# Substitutions in a minibinder against a peptidase S26 domain

The target is a peptidase S26 domain-containing protein from Actinomycetota.

Target sequence: MCVNSNFWCEYISHESETTAGLTRIRLMAKYASMVVEGDSMAPTYNAGDWLAGRWARYKLTGAHRIKVGNVIVIEREEQPGIFYVKRVTQTRTSGGHMPTIYVSSDNPAGTDSRQWGWIPITSVRAKIWFRFKRA

Starting binder sequence: DDNRRKGSLFLLVESKVSEKLKNKIEKDIRKDPKAEDAALAVDGDRLVVFFAVRDEEEKEEVKKVIEKVLKKYGLKAQKEEESIEKNQ

Backbone model:
């Protein structure tokens, strides 16, 4: 969930629910860190790892673009306030329609596009750059 | 659980830095055990330095290490974003 008071947005790491414990991120800064919860990206990222990334409105082209292989944070329309970390495995453009992506968990047991299908690009909230601290 | 009460910070350097120079700076920062987990990213005209801390004391210690190295390269952190919060 994002609480936009005084240009701050509160985020919980991927797969976590909105909680009373809050991380504040200044919206104007555009950079974020987050803590991995759950194991859907194991062994690439494990619970307790800290990831760094950039919040933006991403597209398939231009300066803020998504490519196959990128790890991203998504928020699905069907589950607002819940953030998932996934890997982009396919991208698709359609003339006149919103671009979509196909995402996977690095852990085969995780939920991903095998259940969700193609996801609109507007669901992407952040691109992950790297893990900077292990659990 | 415990990770929810920890915070991360980033320092912003308003300077265009090549990827090659960024790697040199990152390596130098990481030589100090206090900043061994620090990581740098280039974002256009900014150099972003990420590091994680448990409290305000650790924040100042790690920040001093990073700023000392930045000074060697003629750089200065302009501001920091996202501090440790009790409710995280």
């Amino acid at each position: 969930m994002c609480v936009n008071s005084n240009f701050w947005c509160e985020y919980i790491s991927h797969e976590s629910e909105t909680t009373a414990g809050l991380t504040r991120i200044r919206l104007m800064a555009k950079y974020a860190s987050m803590v991995v919860e759950g194991d859907s990206m194991a062994p690439t990222y494990n619970a307790g790892d800290w990831l760094a990334g950039r919040w933006a409105r991403y597209k398939l082209t231009g300066a803020h673009r998504i490519k196959v292989g990128n790890v991203i944070v998504i928020e699905r329309e069907e589950q607002p306030g819940i953030f998932y970390v996934k890997r982009v495995t396919q991208t698709r453009t359609s003339g006149g329609h919103m671009p979509t992506i196909y995402v996977s968990s690095d852990n085969p047991a995780g939920t991903d596009s095998r259940q969700w299908g193609w996801i609109p690009i507007t669901s992407v909230r952040a691109k992950i750059w790297f893990r900077f601290k292990r659990a | 659980d415990d990770n929810r009460r920890k915070g991360s910070l980033f320092l912003l350097v308003e300077s265009k830095v090549s990827e090659k120079l960024k790697n040199k700076i990152e390596k130098d920062i990481r030589k100090d055990p206090k900043a061994e987990d620090a990581a740098l990213a280039v974002d256009g005209d900014r150099l972003v330095v990420f590091f994680a801390v448990r409290d305000e004391e650790e924040k100042e210690e790690v920040k001093k290490v990073i700023e000392k190295v930045l000074k060697k390269y003629g750089l200065k952190a302009q501001k920091e974003e996202e501090s440790i919060e009790k409710n995280q």

All structures and outcomes here are predicted rather than measured, and real binding may differ.

1. Checked in silico, p.Leu12Met + p.Val48Tyr looks like a downgrade from the starting design, which remains the incumbent. Binder Leu12 and Val48, on strands 1 and 3, both rest against target Tyr31. The variant cannot be placed reliably, so crowding around that ring is only a plausible explanation.

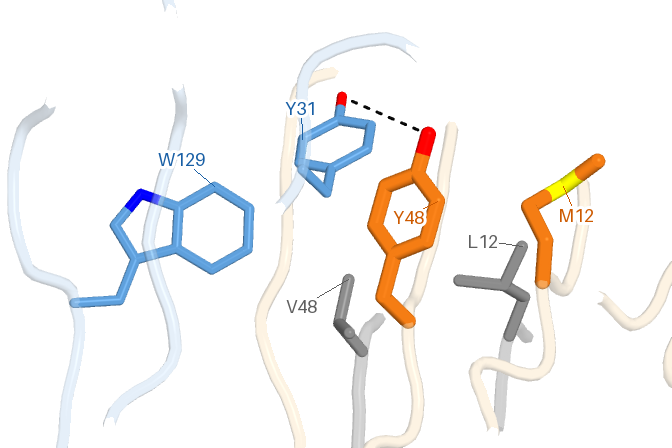
Substitutions p.Leu12Met + p.Val48Tyr near target Tyr31 and Trp129, with old side chains gray, new ones orange and target residues blue. Dashes in these pictures mark polar contacts in a single prediction; the description keeps to bonds found in a majority of the models.

2. The p.Asp43Trp + p.Glu85Asp variant's predicted affinity sinks far below the incumbent's. Binder Asp43, on strand 2, hydrogen-bonds to target Tyr31 and pairs with Arg54, while binder Glu85, on strand 5, pairs with target Arg24. No dependable pose emerges. Replacing a well-connected carboxylate with a bulky indole is the likelier culprit, though neither substitution is isolated.

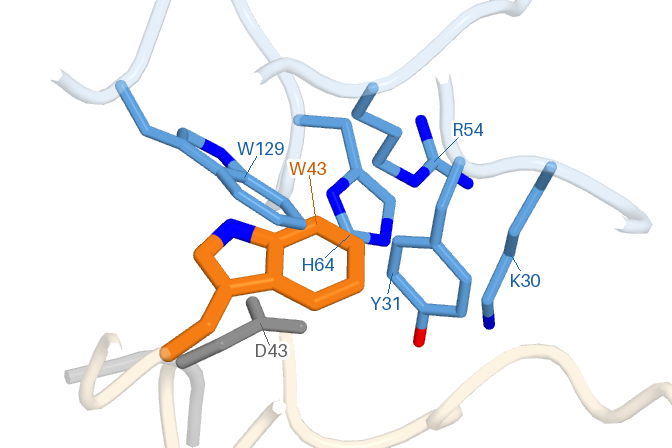
Substitution p.Asp43Trp among target Lys30, Tyr31, Arg54, His64 and Trp129.

3. If we introduce p.Arg46Leu + p.Glu82Arg, we expect steady binding, so the incumbent stays. Binder position 46, on strand 3, only grazes target Tyr31 as arginine, and Lys30 and Tyr31 as leucine. The pose moves, and binder loop residue 82 loses a marginal contact with target Ile25.

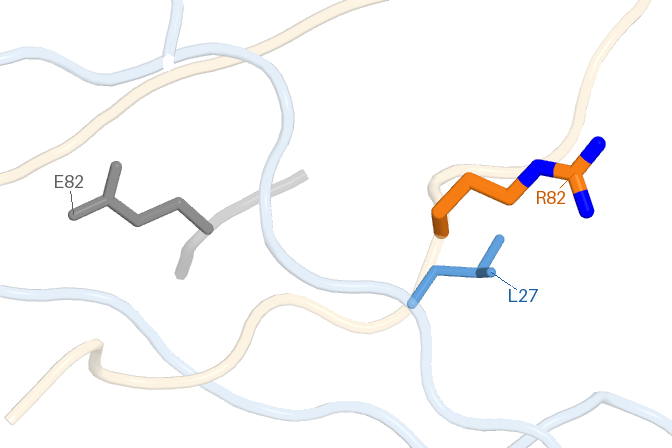
Substitution p.Glu82Arg near target Leu27, with the old binder laid onto the new pose.

4. Assessed for binding to the target, p.Glu81Gly + p.Glu82Ile is predicted to hold about as strongly as the incumbent, and is set aside. The new residues merely brush target Met28 and Trp8. The binder resettles with its Ser83 and Glu85 against target Arg26, but its Arg5 nears target Lys133, a repulsion that may offset those gains.

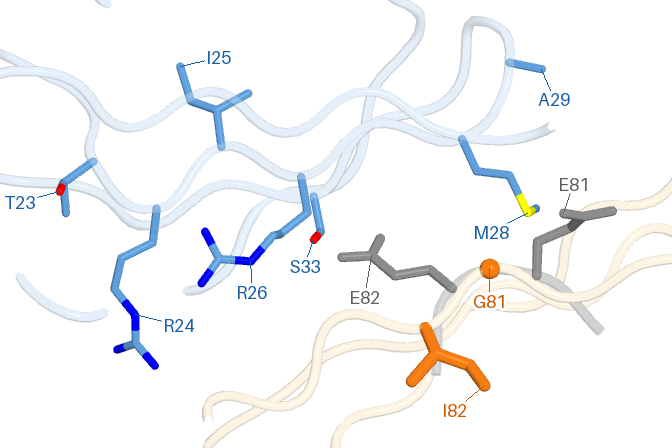
Substitutions p.Glu81Gly + p.Glu82Ile near target Ile25, Arg26 and Met28.

5. In silico, p.Arg46Asp + p.Glu85Trp looks like an upgrade and becomes the incumbent. In a shifted pose, binder Asp46 forms a salt bridge with target Lys30 and a hydrogen bond with Tyr31, which neither arginine nor leucine makes. Binder residue 85 trades its salt bridge for a hydrophobic patch of target Met34, Trp55, Val73 and Phe83, plus a backbone bond to Val35. Either substitution could carry the gain.

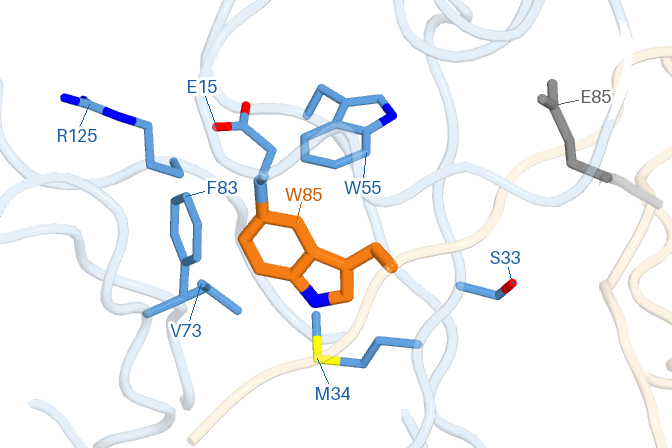
Substitution p.Glu85Trp near target Met34, Trp55, Val73 and Phe83, with the old binder laid onto the new pose.

6. The p.Ala39Gln + p.Ile84His variant's modelled affinity falls below the incumbent's. Binder residue 39, on strand 2, stays against target Phe130 and Phe132, where a polar amide may fit less well than a methyl. Binder residue 84 remains peripheral, and binder Phe50 loses contact with target Tyr31.

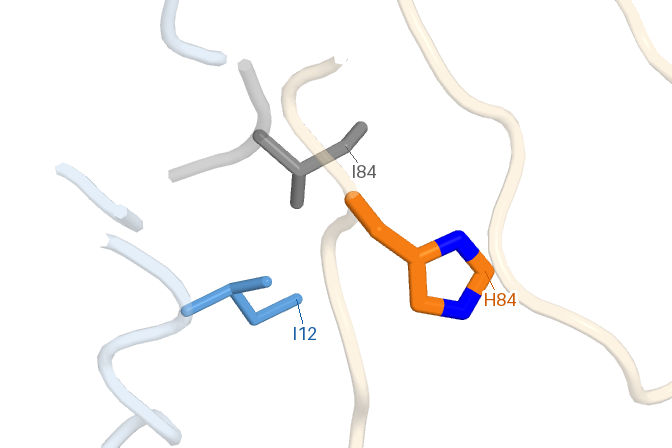
Substitution p.Ile84His near target Ile12, with the old binder laid onto the new pose.

7. With p.Ile84Leu + p.Gln88Val, we expect unchanged binding, and the incumbent stands. Binder Gln88 lies against target Ile82 and Phe83 and bonds to the latter's backbone; after a pose shift, valine only skims target Glu37. Binder Leu84 finds no lasting partner. The contacts do not explain why this costs so little.

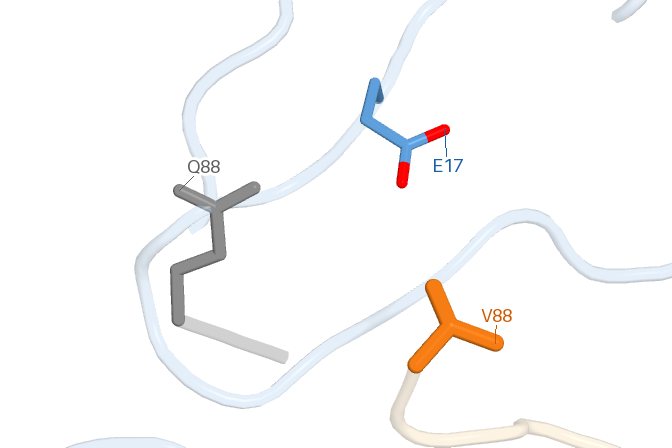
Substitution p.Gln88Val near target Glu17, with the old binder laid onto the new pose.

8. The p.Arg5Pro + p.Trp85Val variant is computed to bind more strongly than the incumbent, and replaces it. In the binder's loop, Pro5 keeps the contact with target Trp50 while removing a positive charge near Lys133. Binder Val85 covers less than tryptophan but retains target Trp55 and Phe83, and pairs with the backbone of Ser33. Relief of repulsion and valine's preference for strands may both help.

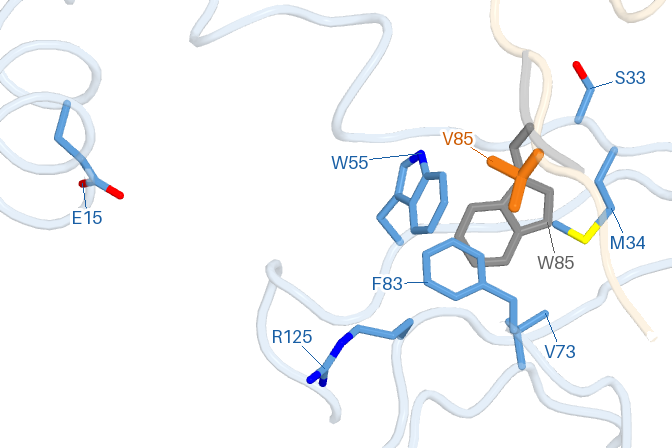
Substitution p.Trp85Val beside target Ser33, Met34, Trp55 and Phe83.

9. Checked computationally, p.Leu40Lys + p.Glu81Arg looks like a severe downgrade. Binder residue 40 hardly reaches target Phe130 in either form, and binder residue 81 loses faint contacts with target Leu27 and Met28. The pose moves, breaking the hydrogen bond from binder Asp43 to target His64. These changes hardly explain so large a drop; lysine may also disturb the binder's own core.

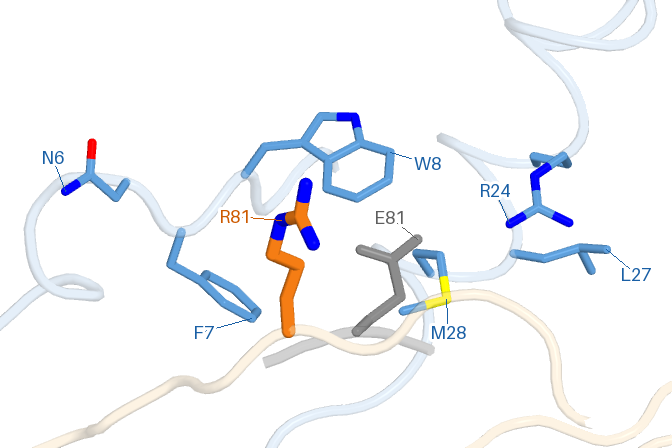
Substitution p.Glu81Arg near target Arg24, Leu27 and Met28.

10. The p.Asp37Gln + p.Asp46Val variant's predicted affinity drops far below the incumbent's. Binder loop residue 37 gives up its salt bridge with target Lys133 for a hydrogen bond to the Arg134 backbone. Binder Val46 loses both the bridge to target Lys30 and the hydrogen bond to Tyr31, and the pose changes. Removing both charge pairs probably accounts for the damage.

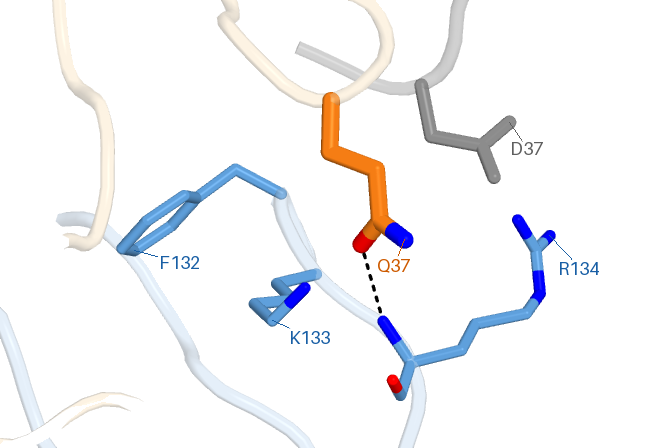
Substitution p.Asp37Gln beside target Phe132, Lys133 and Arg134.

11. If we introduce p.Asp43Asn + p.Asp46Tyr, we expect much looser binding. In the incumbent, these aspartates both hydrogen-bond to target Tyr31 and pair with target Arg54 and Lys30, respectively. The variant has no trustworthy pose. Both replacements can still form hydrogen bonds, which suggests that charge matters, although tyrosine's bulk could also interfere.

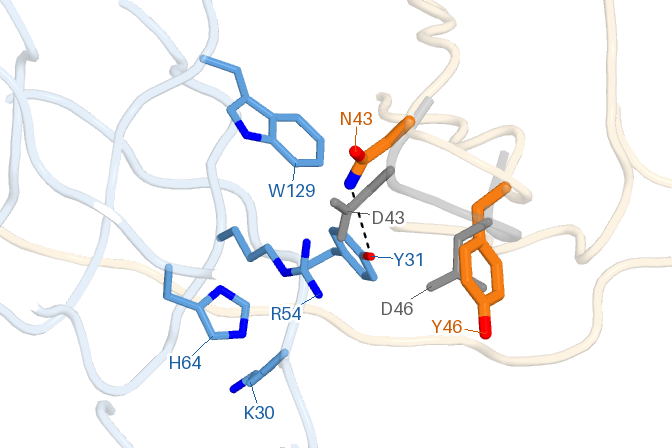
Substitutions p.Asp43Asn + p.Asp46Tyr among target Lys30, Tyr31, Arg54 and His64.

12. Assessed against the target, p.Phe10Ile + p.Asn87Thr is predicted to bind far more strongly, and becomes the incumbent. Binder Ile10, on strand 1, keeps target Tyr31 and adds Ala32. On strand 5, binder Thr87 retains asparagine's contacts, reaches target Met34 and Val73, and adds a backbone bond with Val35. Binder Gln88 also gains a backbone bond, to target Val85. Threonine's methyl group and strand preference plausibly tighten this pairing, but the credit cannot be separated from isoleucine's.

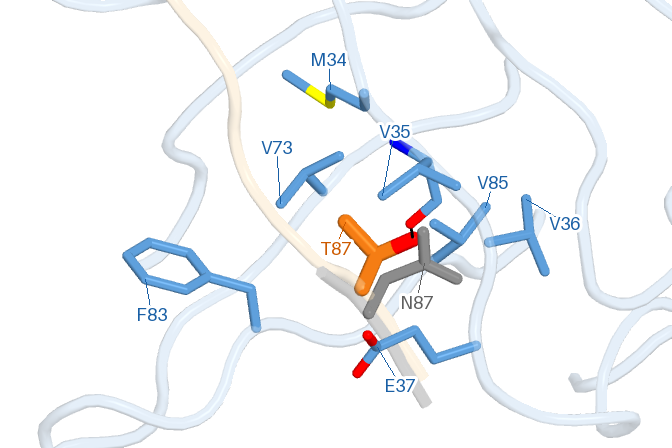
Substitution p.Asn87Thr among target Met34, Val35, Glu37, Val73 and Phe83.

13. In silico, p.Ala41Val + p.Val85Ser looks like a wash and is not kept. Binder residue 41, on strand 2, still meets target Trp129 and Phe130. Binder Ser85 exchanges target Trp55 for Met34 while preserving the backbone bonds to Ser33 and Val35, suggesting that pairing matters more here than side-chain bulk.

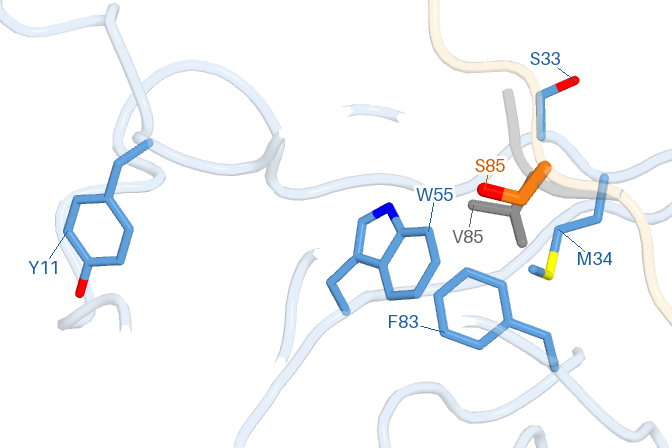
Substitution p.Val85Ser beside target Ser33, Met34, Trp55 and Phe83.

14. The p.Ala41Leu + p.Ser83Arg variant's computed affinity stays level, leaving the incumbent in place. Binder Leu41 contacts target Trp129 and Phe130 while binder Phe50 loses both, so the larger residue may simply displace its neighbour. Binder Arg83 keeps the backbone pairing with target Ser33 and reaches Ala32, but lacks serine's hydrogen bond to Trp55.

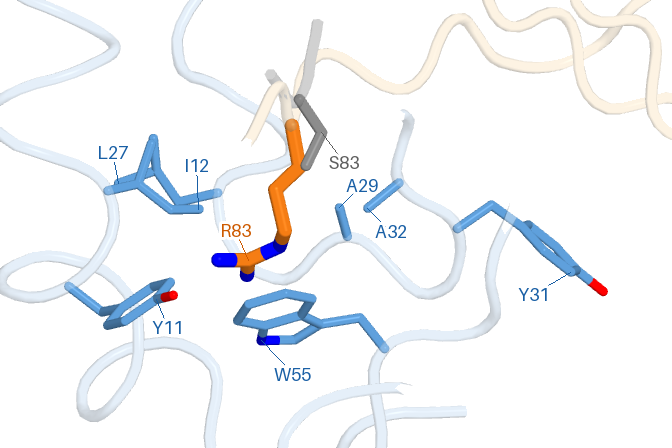
Substitution p.Ser83Arg near target Tyr31, Ala32 and Trp55.

15. With p.Phe51Tyr + p.Glu82Val, we expect similar binding, and neither substitution is retained. Binder residue 51 only grazes target Phe132 with either ring, and binder residue 82 has no stable partner before or after. Binder Phe50 slips off target Phe130 without apparent cost.

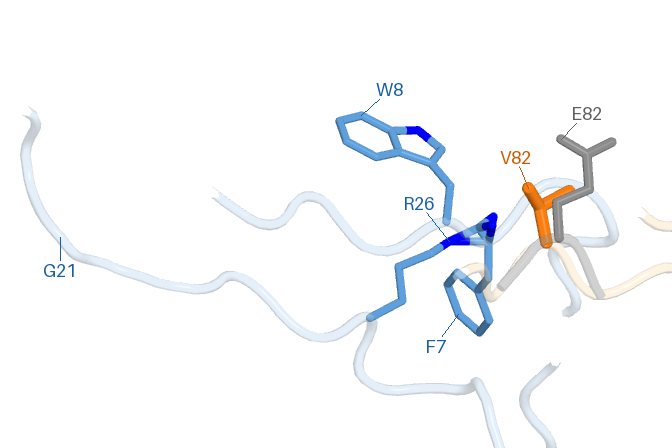
Substitution p.Glu82Val with target Phe7, Trp8, Gly21 and Arg26.

16. The p.Glu80Asp + p.Gln88Phe variant is modelled to bind about as strongly as the incumbent, which stays. Neither acid at binder position 80 engages the target steadily. The binder's terminal Phe88 adds contacts with target Glu37, Ser40 and Ile82 but loses the backbone bond to target Val85, perhaps an even trade.

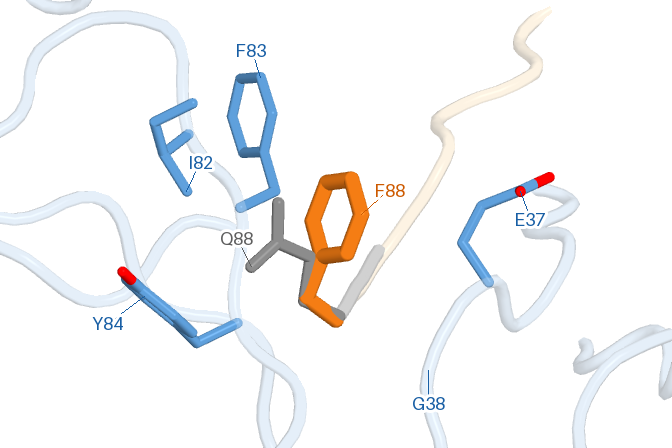
Substitution p.Gln88Phe beside target Glu37, Ile82, Phe83 and Tyr84.

17. Checked in silico, p.Ala52Val + p.Glu82Asp looks neutral and is not carried forward. On binder strand 3, Val52 adds target Phe132 to alanine's contacts with Trp50 and Lys133. Binder Asp82 stays unengaged, and binder Ser83 loses its backbone pairing with target Ser33, possibly cancelling the extra packing.

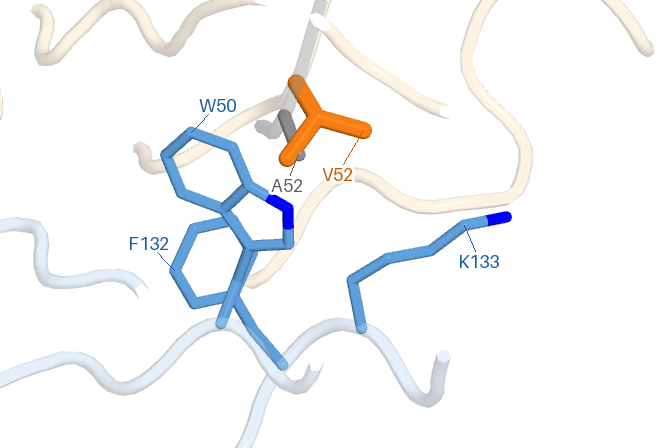
Substitution p.Ala52Val beside target Trp50, Phe132 and Lys133.

The best design is variant 12, predicted to bind far better than the start, with a confidently modelled interface. Relative to the start, it carries p.Arg5Pro + p.Phe10Ile + p.Arg46Asp + p.Glu85Val + p.Asn87Thr.

Final binder sequence: DDNRPKGSLILLVESKVSEKLKNKIEKDIRKDPKAEDAALAVDGDDLVVFFAVRDEEEKEEVKKVIEKVLKKYGLKAQKEEESIVKTQ

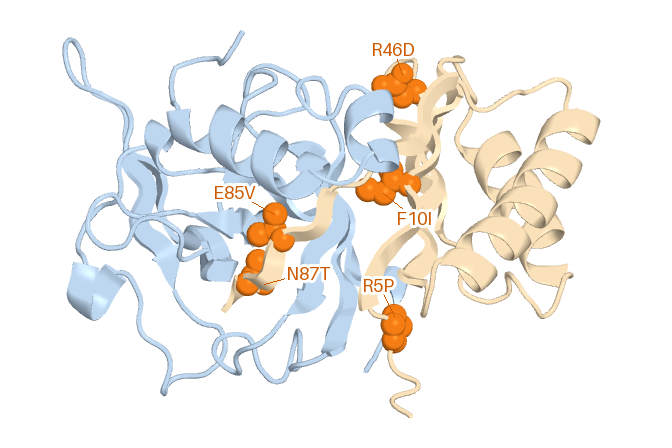
The whole final complex, with the target pale blue, the binder pale orange and side chains that differ from the start as orange spheres.

The predictions favor aspartates at binder positions 37, 43 and 46, facing target Lys133, Arg54 and Lys30. The latter two aspartates also hydrogen-bond to target Tyr31, whose ring lies against the binder's aliphatic Ile10, Leu12 and Val48. Binder Ala39, Ala41 and Phe50 supply a nonpolar face for target Trp129, Phe130 and Phe132; larger aliphatic residues at binder positions 41 and 52 appear tolerated but bring no evident gain.

They also favor a terminal binder strand, residues 83 to 88, that pairs with the target backbone. Threonine suits position 87, where it reaches a hydrophobic patch, and a compact residue suffices at 85. Binder position 82 seems largely indifferent.

The features to avoid, inferred from paired substitutions, are loss of the interface aspartates, positive charge near target Lys133, extra bulk at binder positions 12 and 48, and long polar or basic replacements at 39 and 40, or possibly 81.